The starting design was an antibody Fv set against a mostly helical face of holo-[acyl-carrier-protein] synthase from a Marinimicrobia bacterium.

Target: MISVGTDIVKVSRIKKLLNNERFIHRVYSKKEIDYCLSRPYPELSFSGKFAGKEAVKKALYSSGRIKYIPTFKSIQILNKKDFSPFVEIDITGFYQNIVFYISVSHEKNYAIAFVHADIN

Starting design: VH: EVQLVQSGAEVKKPGSSVKVSCKASGGSFSKYAISWVRQAPGQGLEWMGGYFPNYDTANYAQKFQGRVTITADESTSTAYMELSSLRSEDTAVYYCARGGYDNSDDNTSRAGIFAYWGQGTLVTVSS VL: DIQMTQSPSSLSASVGDRVTITCRASQSVIDYLNWYQQKPGKAPKLLIYDASSLQSGVPSRFSGSGSGTDFTLTISSLQPEDFATYYCQQLFSRPHTFGQGTKLEIK

Predicted complex (target, then binder):
Amino acid sequence: MISVGTDIVKVSRIKKLLNNERFIHRVYSKKEIDYCLSRPYPELSFSGKFAGKEAVKKALYSSGRIKYIPTFKSIQILNKKDFSPFVEIDITGFYQNIVFYISVSHEKNYAIAFVHADIN
Amino acid sequence: EVQLVQSGAEVKKPGSSVKVSCKASGGSFSKYAISWVRQAPGQGLEWMGGYFPNYDTANYAQKFQGRVTITADESTSTAYMELSSLRSEDTAVYYCARGGYDNSDDNTSRAGIFAYWGQGTLVTVSS
Amino acid sequence: DIQMTQSPSSLSASVGDRVTITCRASQSVIDYLNWYQQKPGKAPKLLIYDASSLQSGVPSRFSGSGSGTDFTLTISSLQPEDFATYYCQQLFSRPHTFGQGTKLEIK
């Protein structure tokens, strides 16, 4: 079964929220924060990961198979050595055989993510 | 092992420009931000800016915006910092620095963790 | 910009002493704070990154603690080679500002 999700985020909204340490800790893992702060424009990377997390949630919701919505923090949008994104999520208590594919793009004002979930 | 080797000391007149080089060896050049930090005689450390080779993009401290340009030549694994409109208060030792490969995690390679430093370049601006 | 204030500005101590140096940020930097050691005529040397992580090759007598705005570097038993100037540096926000330094001298 294939399910998809997409999300678009205004960078200025995320940039304002980054002034709040509680928001950062609720939404992002340490690995994600480390990555974003290391980038030329951290606010773009934070926005891309936020959109990625929303897109994962939407893909899971639209599948009709999810019992519980995962938290933002539990949905990690991580990066390979070439900086390409991937999804790491603990879904114990959900469908265990879900493979996620993700693409993230950002421009000065917006970030967008597209998620393809391949559900057993 | 990563090594950063900088160009030699320079003496400059007020109003001129200086360009300091920083040659990296012993690792991949394009994955790591190179930062520039200066230290005036008897003073503390001051972050000037950093360059991201993969993005061909630099960030600058506002204090230096408009006077500093940080660039790189990937083919020679060399970063450059050019400071224009020199004044006597620009007399300092200029360092290049970057993140490291430590044994624990690739996250120590992040911009802002300065595990490797060049030897420093004294720039003297005589009035 | 985030301002980093170190205390004390200078300190005299004897070999074997326990030494603490503090660093205060003008706003939270979470744990994105490094400590460096610098000897005269030399480049700085990274000691501690991300508040409490010990850099490879740094002796275990060095430790870092703190989060948010208040941070401490501790040397548990001072050695002759530890007489130097120490800097904290935040890396949460650009510019990656340094503290003004703490000079540690032999008593």

Numbering is sequential along each chain, and binder residues are marked heavy or light. Heavy CDR-H2 sat on the target's R39-P40-Y41 loop, CDR-H3 met target D34 and S38, and the light chain reached from target E21 to P40. None of these binders was made or tested, so every structure and outcome is a prediction.

## Variant 1: light Y32

The short version for light Y32->L: likely much worse binding. This CDR-L1 tyrosine had hydrogen-bonded to target K30 and D34 while resting against I33 and L37. The variant could not be placed reliably, perhaps because leucine offers neither the hydroxyl nor the broad ring.

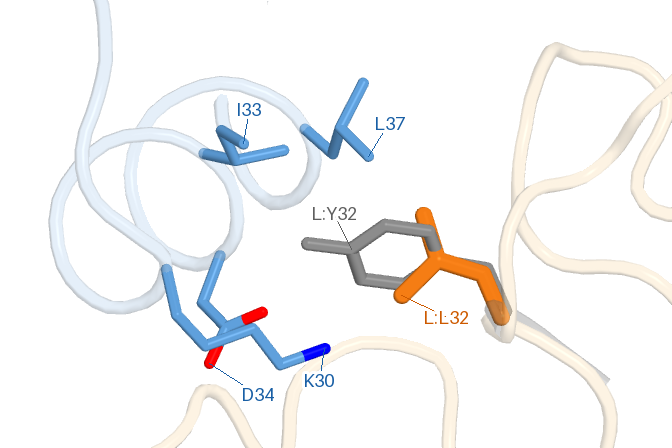
Light Y32->L laid onto the earlier pose, with the old side chain gray, the new one orange, and target K30, I33, D34 and L37 blue. Dashes in these pictures mark polar contacts in a single prediction; a bond that most other predictions lack is treated as absent in the text.

## Variant 2: heavy Y55

In the computational screen, heavy Y55->E was predicted to strengthen binding. Tyrosine had hydrogen-bonded to target R39. Glutamate formed a salt bridge instead and kept the contact with target P40, so charge pairing probably explained the gain. Heavy N54 also settled against target F83. This became the working design.

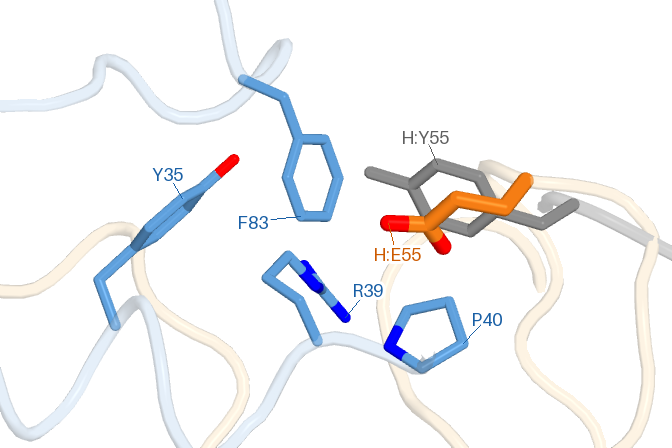
Heavy Y55->E with target Y35, R39, P40 and F83.

## Variant 3: light R94

Under light R94->F, interaction with the target was predicted to be favoured. The CDR-L3 arginine had hydrogen-bonded to the backbone of target L37, R39 and P40. Phenylalanine lay against target R39, P40 and P42, and prolines plausibly suit an aromatic partner. Heavy N59 also gained a hydrogen bond to the target P40 backbone, and two like-charge approaches eased. The swap was kept.

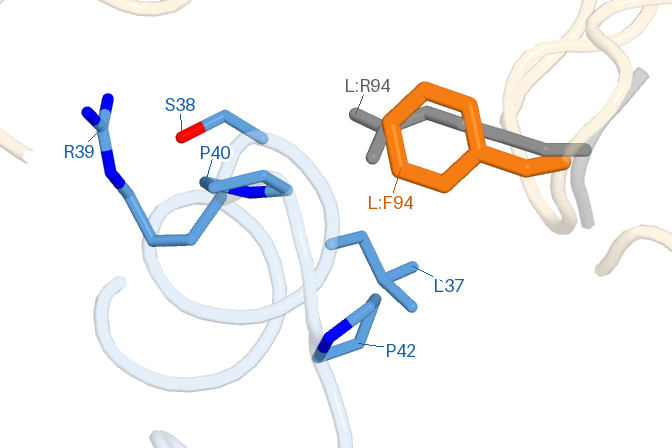
Light R94->F with target L37, S38, R39, P40 and P42.

## Variant 4: heavy F52 and R110, light I30

Heavy F52->L, heavy R110->L and light I30->S, placed together in the working design, shifted predicted binding sharply for the worse. The original residues had covered target R39 and P40, D34 and S38, and E21 and H25, respectively. No dependable pose emerged, and this variant could not show which swap was responsible.

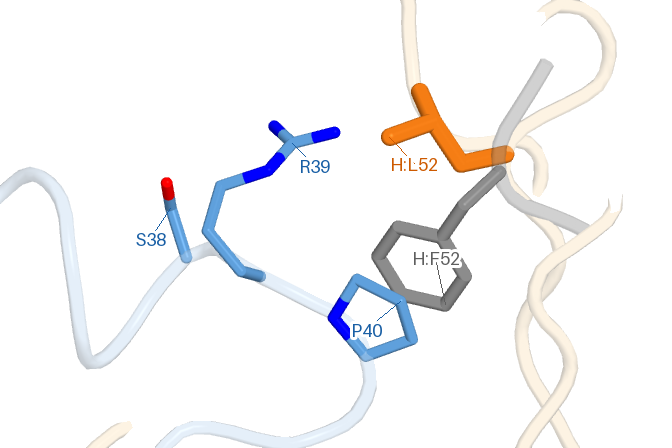
Heavy F52->L laid onto the earlier pose, with target S38, R39 and P40.

## Variant 5: heavy N54

The short version for heavy N54->Y: likely no change. Both side chains touched target F83, and the larger ring apparently added nothing useful. Asparagine stayed.

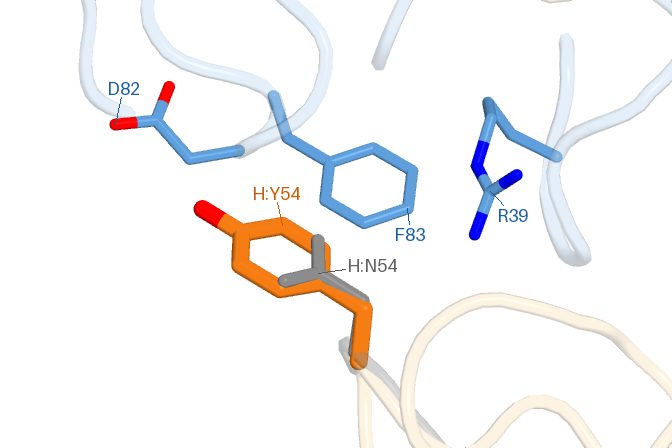
Heavy N54->Y with target R39, D82 and F83.

## Variant 6: heavy N54, E55 and S104

Together, heavy N54->Q, E55->D and S104->D were predicted to weaken binding. Glutamine still touched target F83, heavy D55 kept the R39 salt bridge and P40 contact on the target loop, and heavy position 104 had no lasting partner either way. The contacts did not explain the decline, and the swaps were dropped.

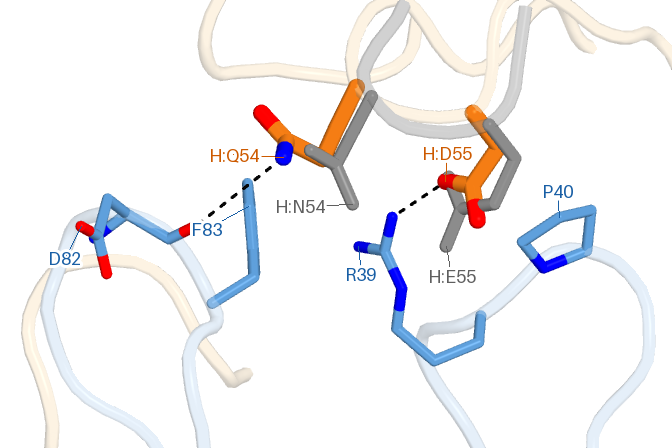
Heavy E55->D and N54->Q with target R39, P40, D82 and F83.

## Variant 7: heavy K31, Y101 and D106

With heavy K31->I, Y101->D and D106->I, interaction was predicted to be favoured. Two CDR-H3 positions that had lacked steady partners now engaged: heavy D101 formed a salt bridge with target K81, and heavy I106 rested on target F86. Heavy N107 joined in, touching target Y35 and N79 and making a backbone-to-backbone hydrogen bond with N79. Heavy position 31 only grazed the target before and after.

The wider footprint probably helped, though no single swap could be credited. All three entered the working design.

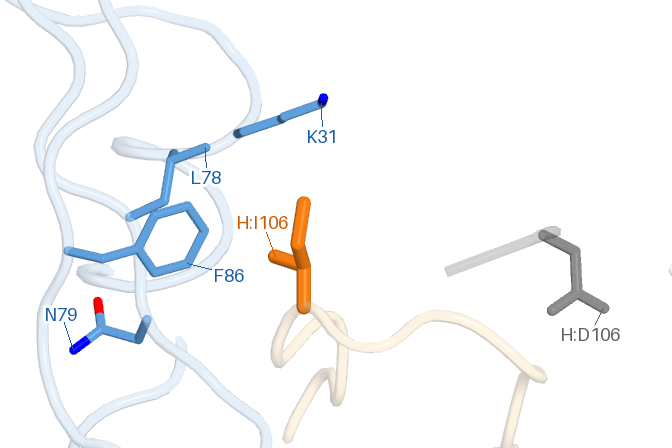
Heavy D106->I, with the old binder laid onto the new pose, and target K31, L78, N79 and F86.

## Variant 8: heavy F52

Heavy F52->V, placed in the working design, shifted predicted binding very unfavourably. Phenylalanine had sat against target P40, which the short valine hardly reached, suggesting that the ring mattered. The new CDR-H3 contacts with target F86 and Y35, and the N79 backbone bond, also disappeared.

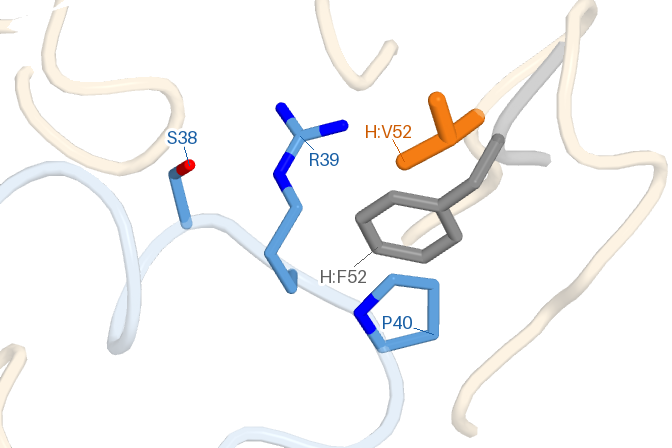
Heavy F52->V with target S38, R39 and P40.

## Variant 9: heavy F52

The short version for heavy F52->L alone: likely much worse binding. No reliable pose was found. Leucine is larger than valine, so target P40 seemed to need a flat aromatic face beyond simple hydrophobicity. This swap alone could account for variant 4, leaving its companions unjudged.

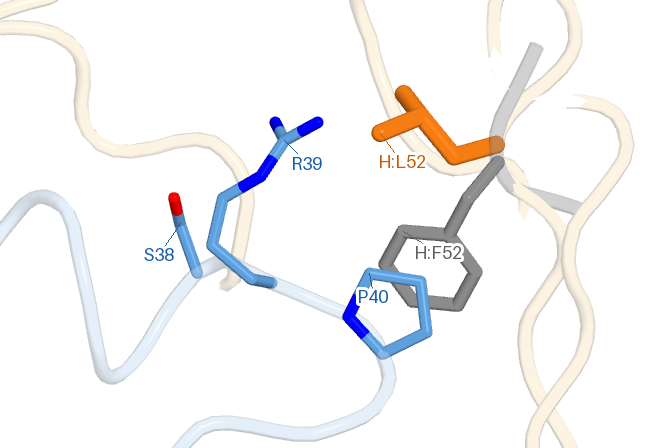
Heavy F52->L with target S38, R39 and P40.

## Variant 10: heavy E55

In the screen, heavy E55->Y was predicted to weaken binding greatly. Restoring tyrosine kept contact with target R39 and P40 but traded the salt bridge for a hydrogen bond, reinforcing the case for an acid. CDR-H3 also shifted, losing target F86 and the N79 backbone bond while heavy D105 paired with target K31.

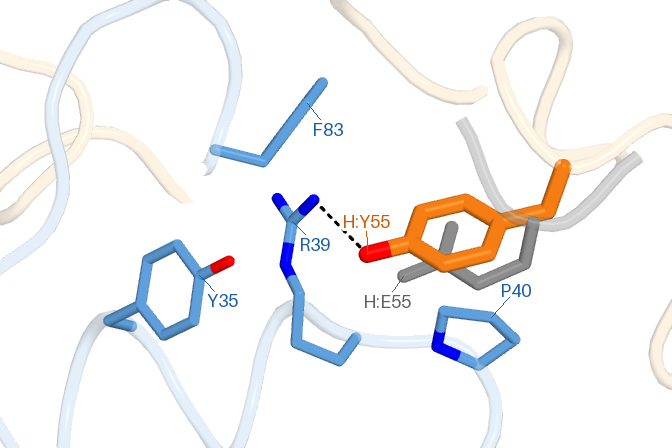
Heavy E55->Y with target Y35, R39, P40 and F83.

## Variant 11: light F94

Under light F94->G, interaction was predicted to be disfavoured. Glycine has no side chain to cover target P40 and P42, and the position lost steady contact, the likeliest cause. CDR-H3 again slipped off target F86.

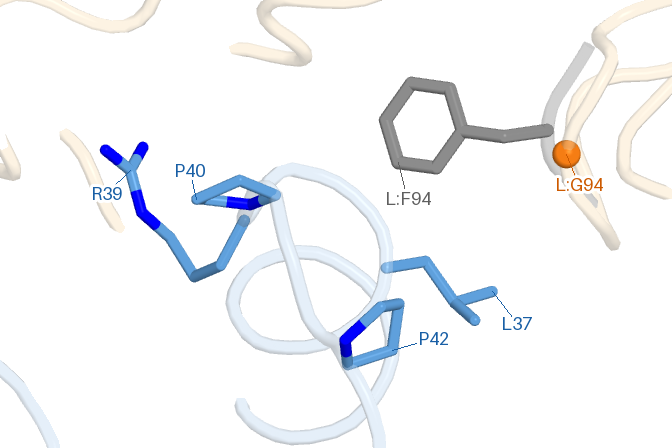
Light F94->G with target L37, R39, P40 and P42.

## Variant 12: heavy E55, light D31 and Y32

Heavy E55->Y, light D31->K and light Y32->F together shifted predicted binding far downward, leaving no trustworthy pose. They removed the acids paired with target R39 and K30, and the hydroxyl bonded to target K30 and D34. Lysine might also repel target K30. However, the heavy swap had already cost heavily alone, so neither light swap could be judged.

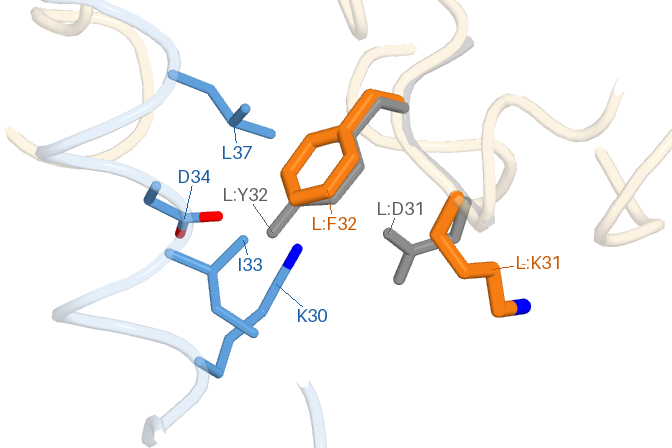
Light Y32->F and D31->K laid onto the earlier pose, with target K30, I33, D34 and L37.

## Variant 13: light I30

The short version for light I30->R: likely worse binding. Isoleucine had nestled against target E21 and H25. Arginine added a salt bridge to the first and a hydrogen bond to the second, but such exposed pairs may barely repay the cost of shedding water. CDR-H3 also lost target F86 and the N79 backbone bond.

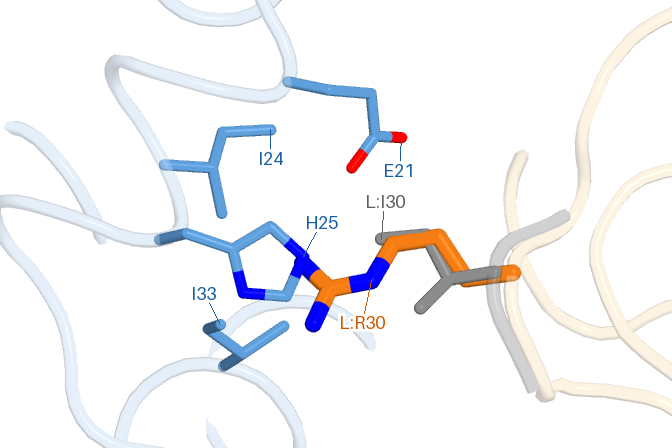
Light I30->R with target E21, I24, H25 and I33.

## Variant 14: heavy N54

Heavy N54->L was predicted to weaken binding. Leucine touched target F83, as asparagine and tyrosine had, so local contacts offered no explanation. Heavy I106 moved from target F86 to N79 and K80, and heavy N107 lost its backbone bond, which may have contributed.

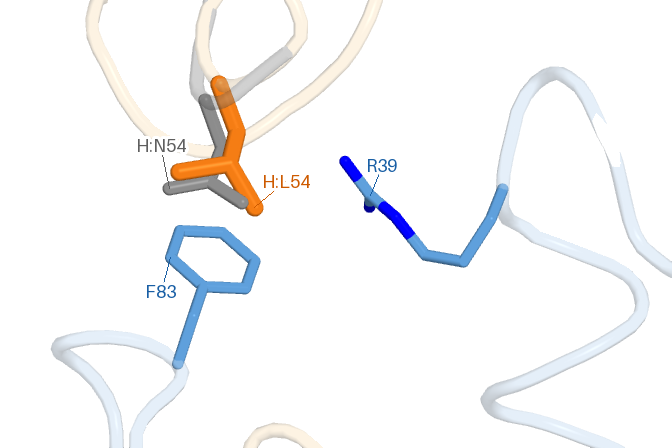
Heavy N54->L with target R39 and F83.

## Variant 15: light I30

Under light I30->K, interaction was predicted to be disfavoured. Lysine only brushed target E21 and H25, and the same CDR-H3 contacts were lost. Taken with arginine, this suggested that compact isoleucine fitted better than a long positive side chain.

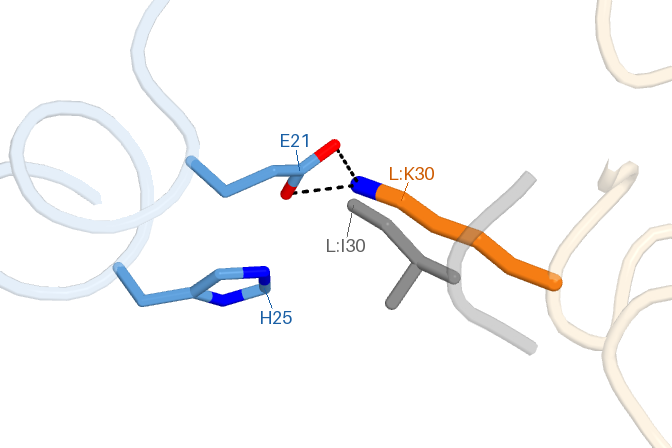
Light I30->K with target E21 and H25.

## The final design

Variant 7 was the best overall, carrying heavy K31->I, Y55->E, Y101->D and D106->I, plus light R94->F. It had a confidently modelled interface and was predicted to bind far better than the start.

Final design: VH: EVQLVQSGAEVKKPGSSVKVSCKASGGSFSIYAISWVRQAPGQGLEWMGGYFPNEDTANYAQKFQGRVTITADESTSTAYMELSSLRSEDTAVYYCARGGDDNSDINTSRAGIFAYWGQGTLVTVSS VL: DIQMTQSPSSLSASVGDRVTITCRASQSVIDYLNWYQQKPGKAPKLLIYDASSLQSGVPSRFSGSGSGTDFTLTISSLQPEDFATYYCQQLFSFPHTFGQGTKLEIK

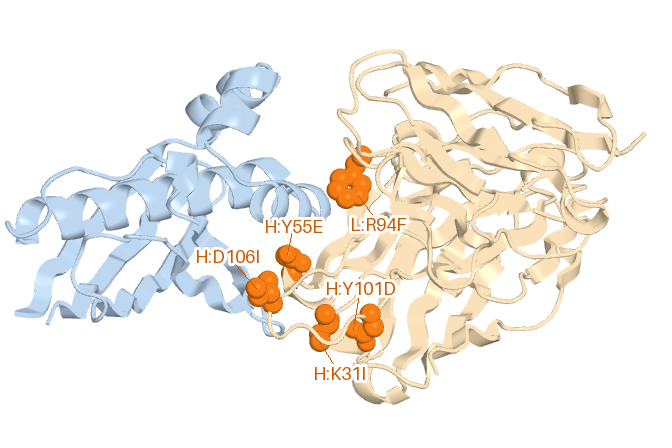
The final complex, with the target pale blue, the binder pale orange, and side chains that differ from the start as orange spheres.

The predictions favoured aromatic rings at heavy 52 and light 94 around target P40 and P42, and glutamate at heavy 55 facing target R39. On the helical face, they favoured tyrosine at light 32 beside target K30 and D34, and isoleucine at light 30. Heavy D101 near target K81 and heavy I106 on target F86 were supported only as a package with heavy I31.

They argued against valine or leucine at heavy 52, leucine at heavy 54 or light 32, tyrosine at heavy 55, glycine at light 94, and arginine or lysine at light 30. CDR-H3's hold on target F86 and the N79 backbone vanished in several poorer variants, even after distant swaps, so the predictions also favoured keeping it intact.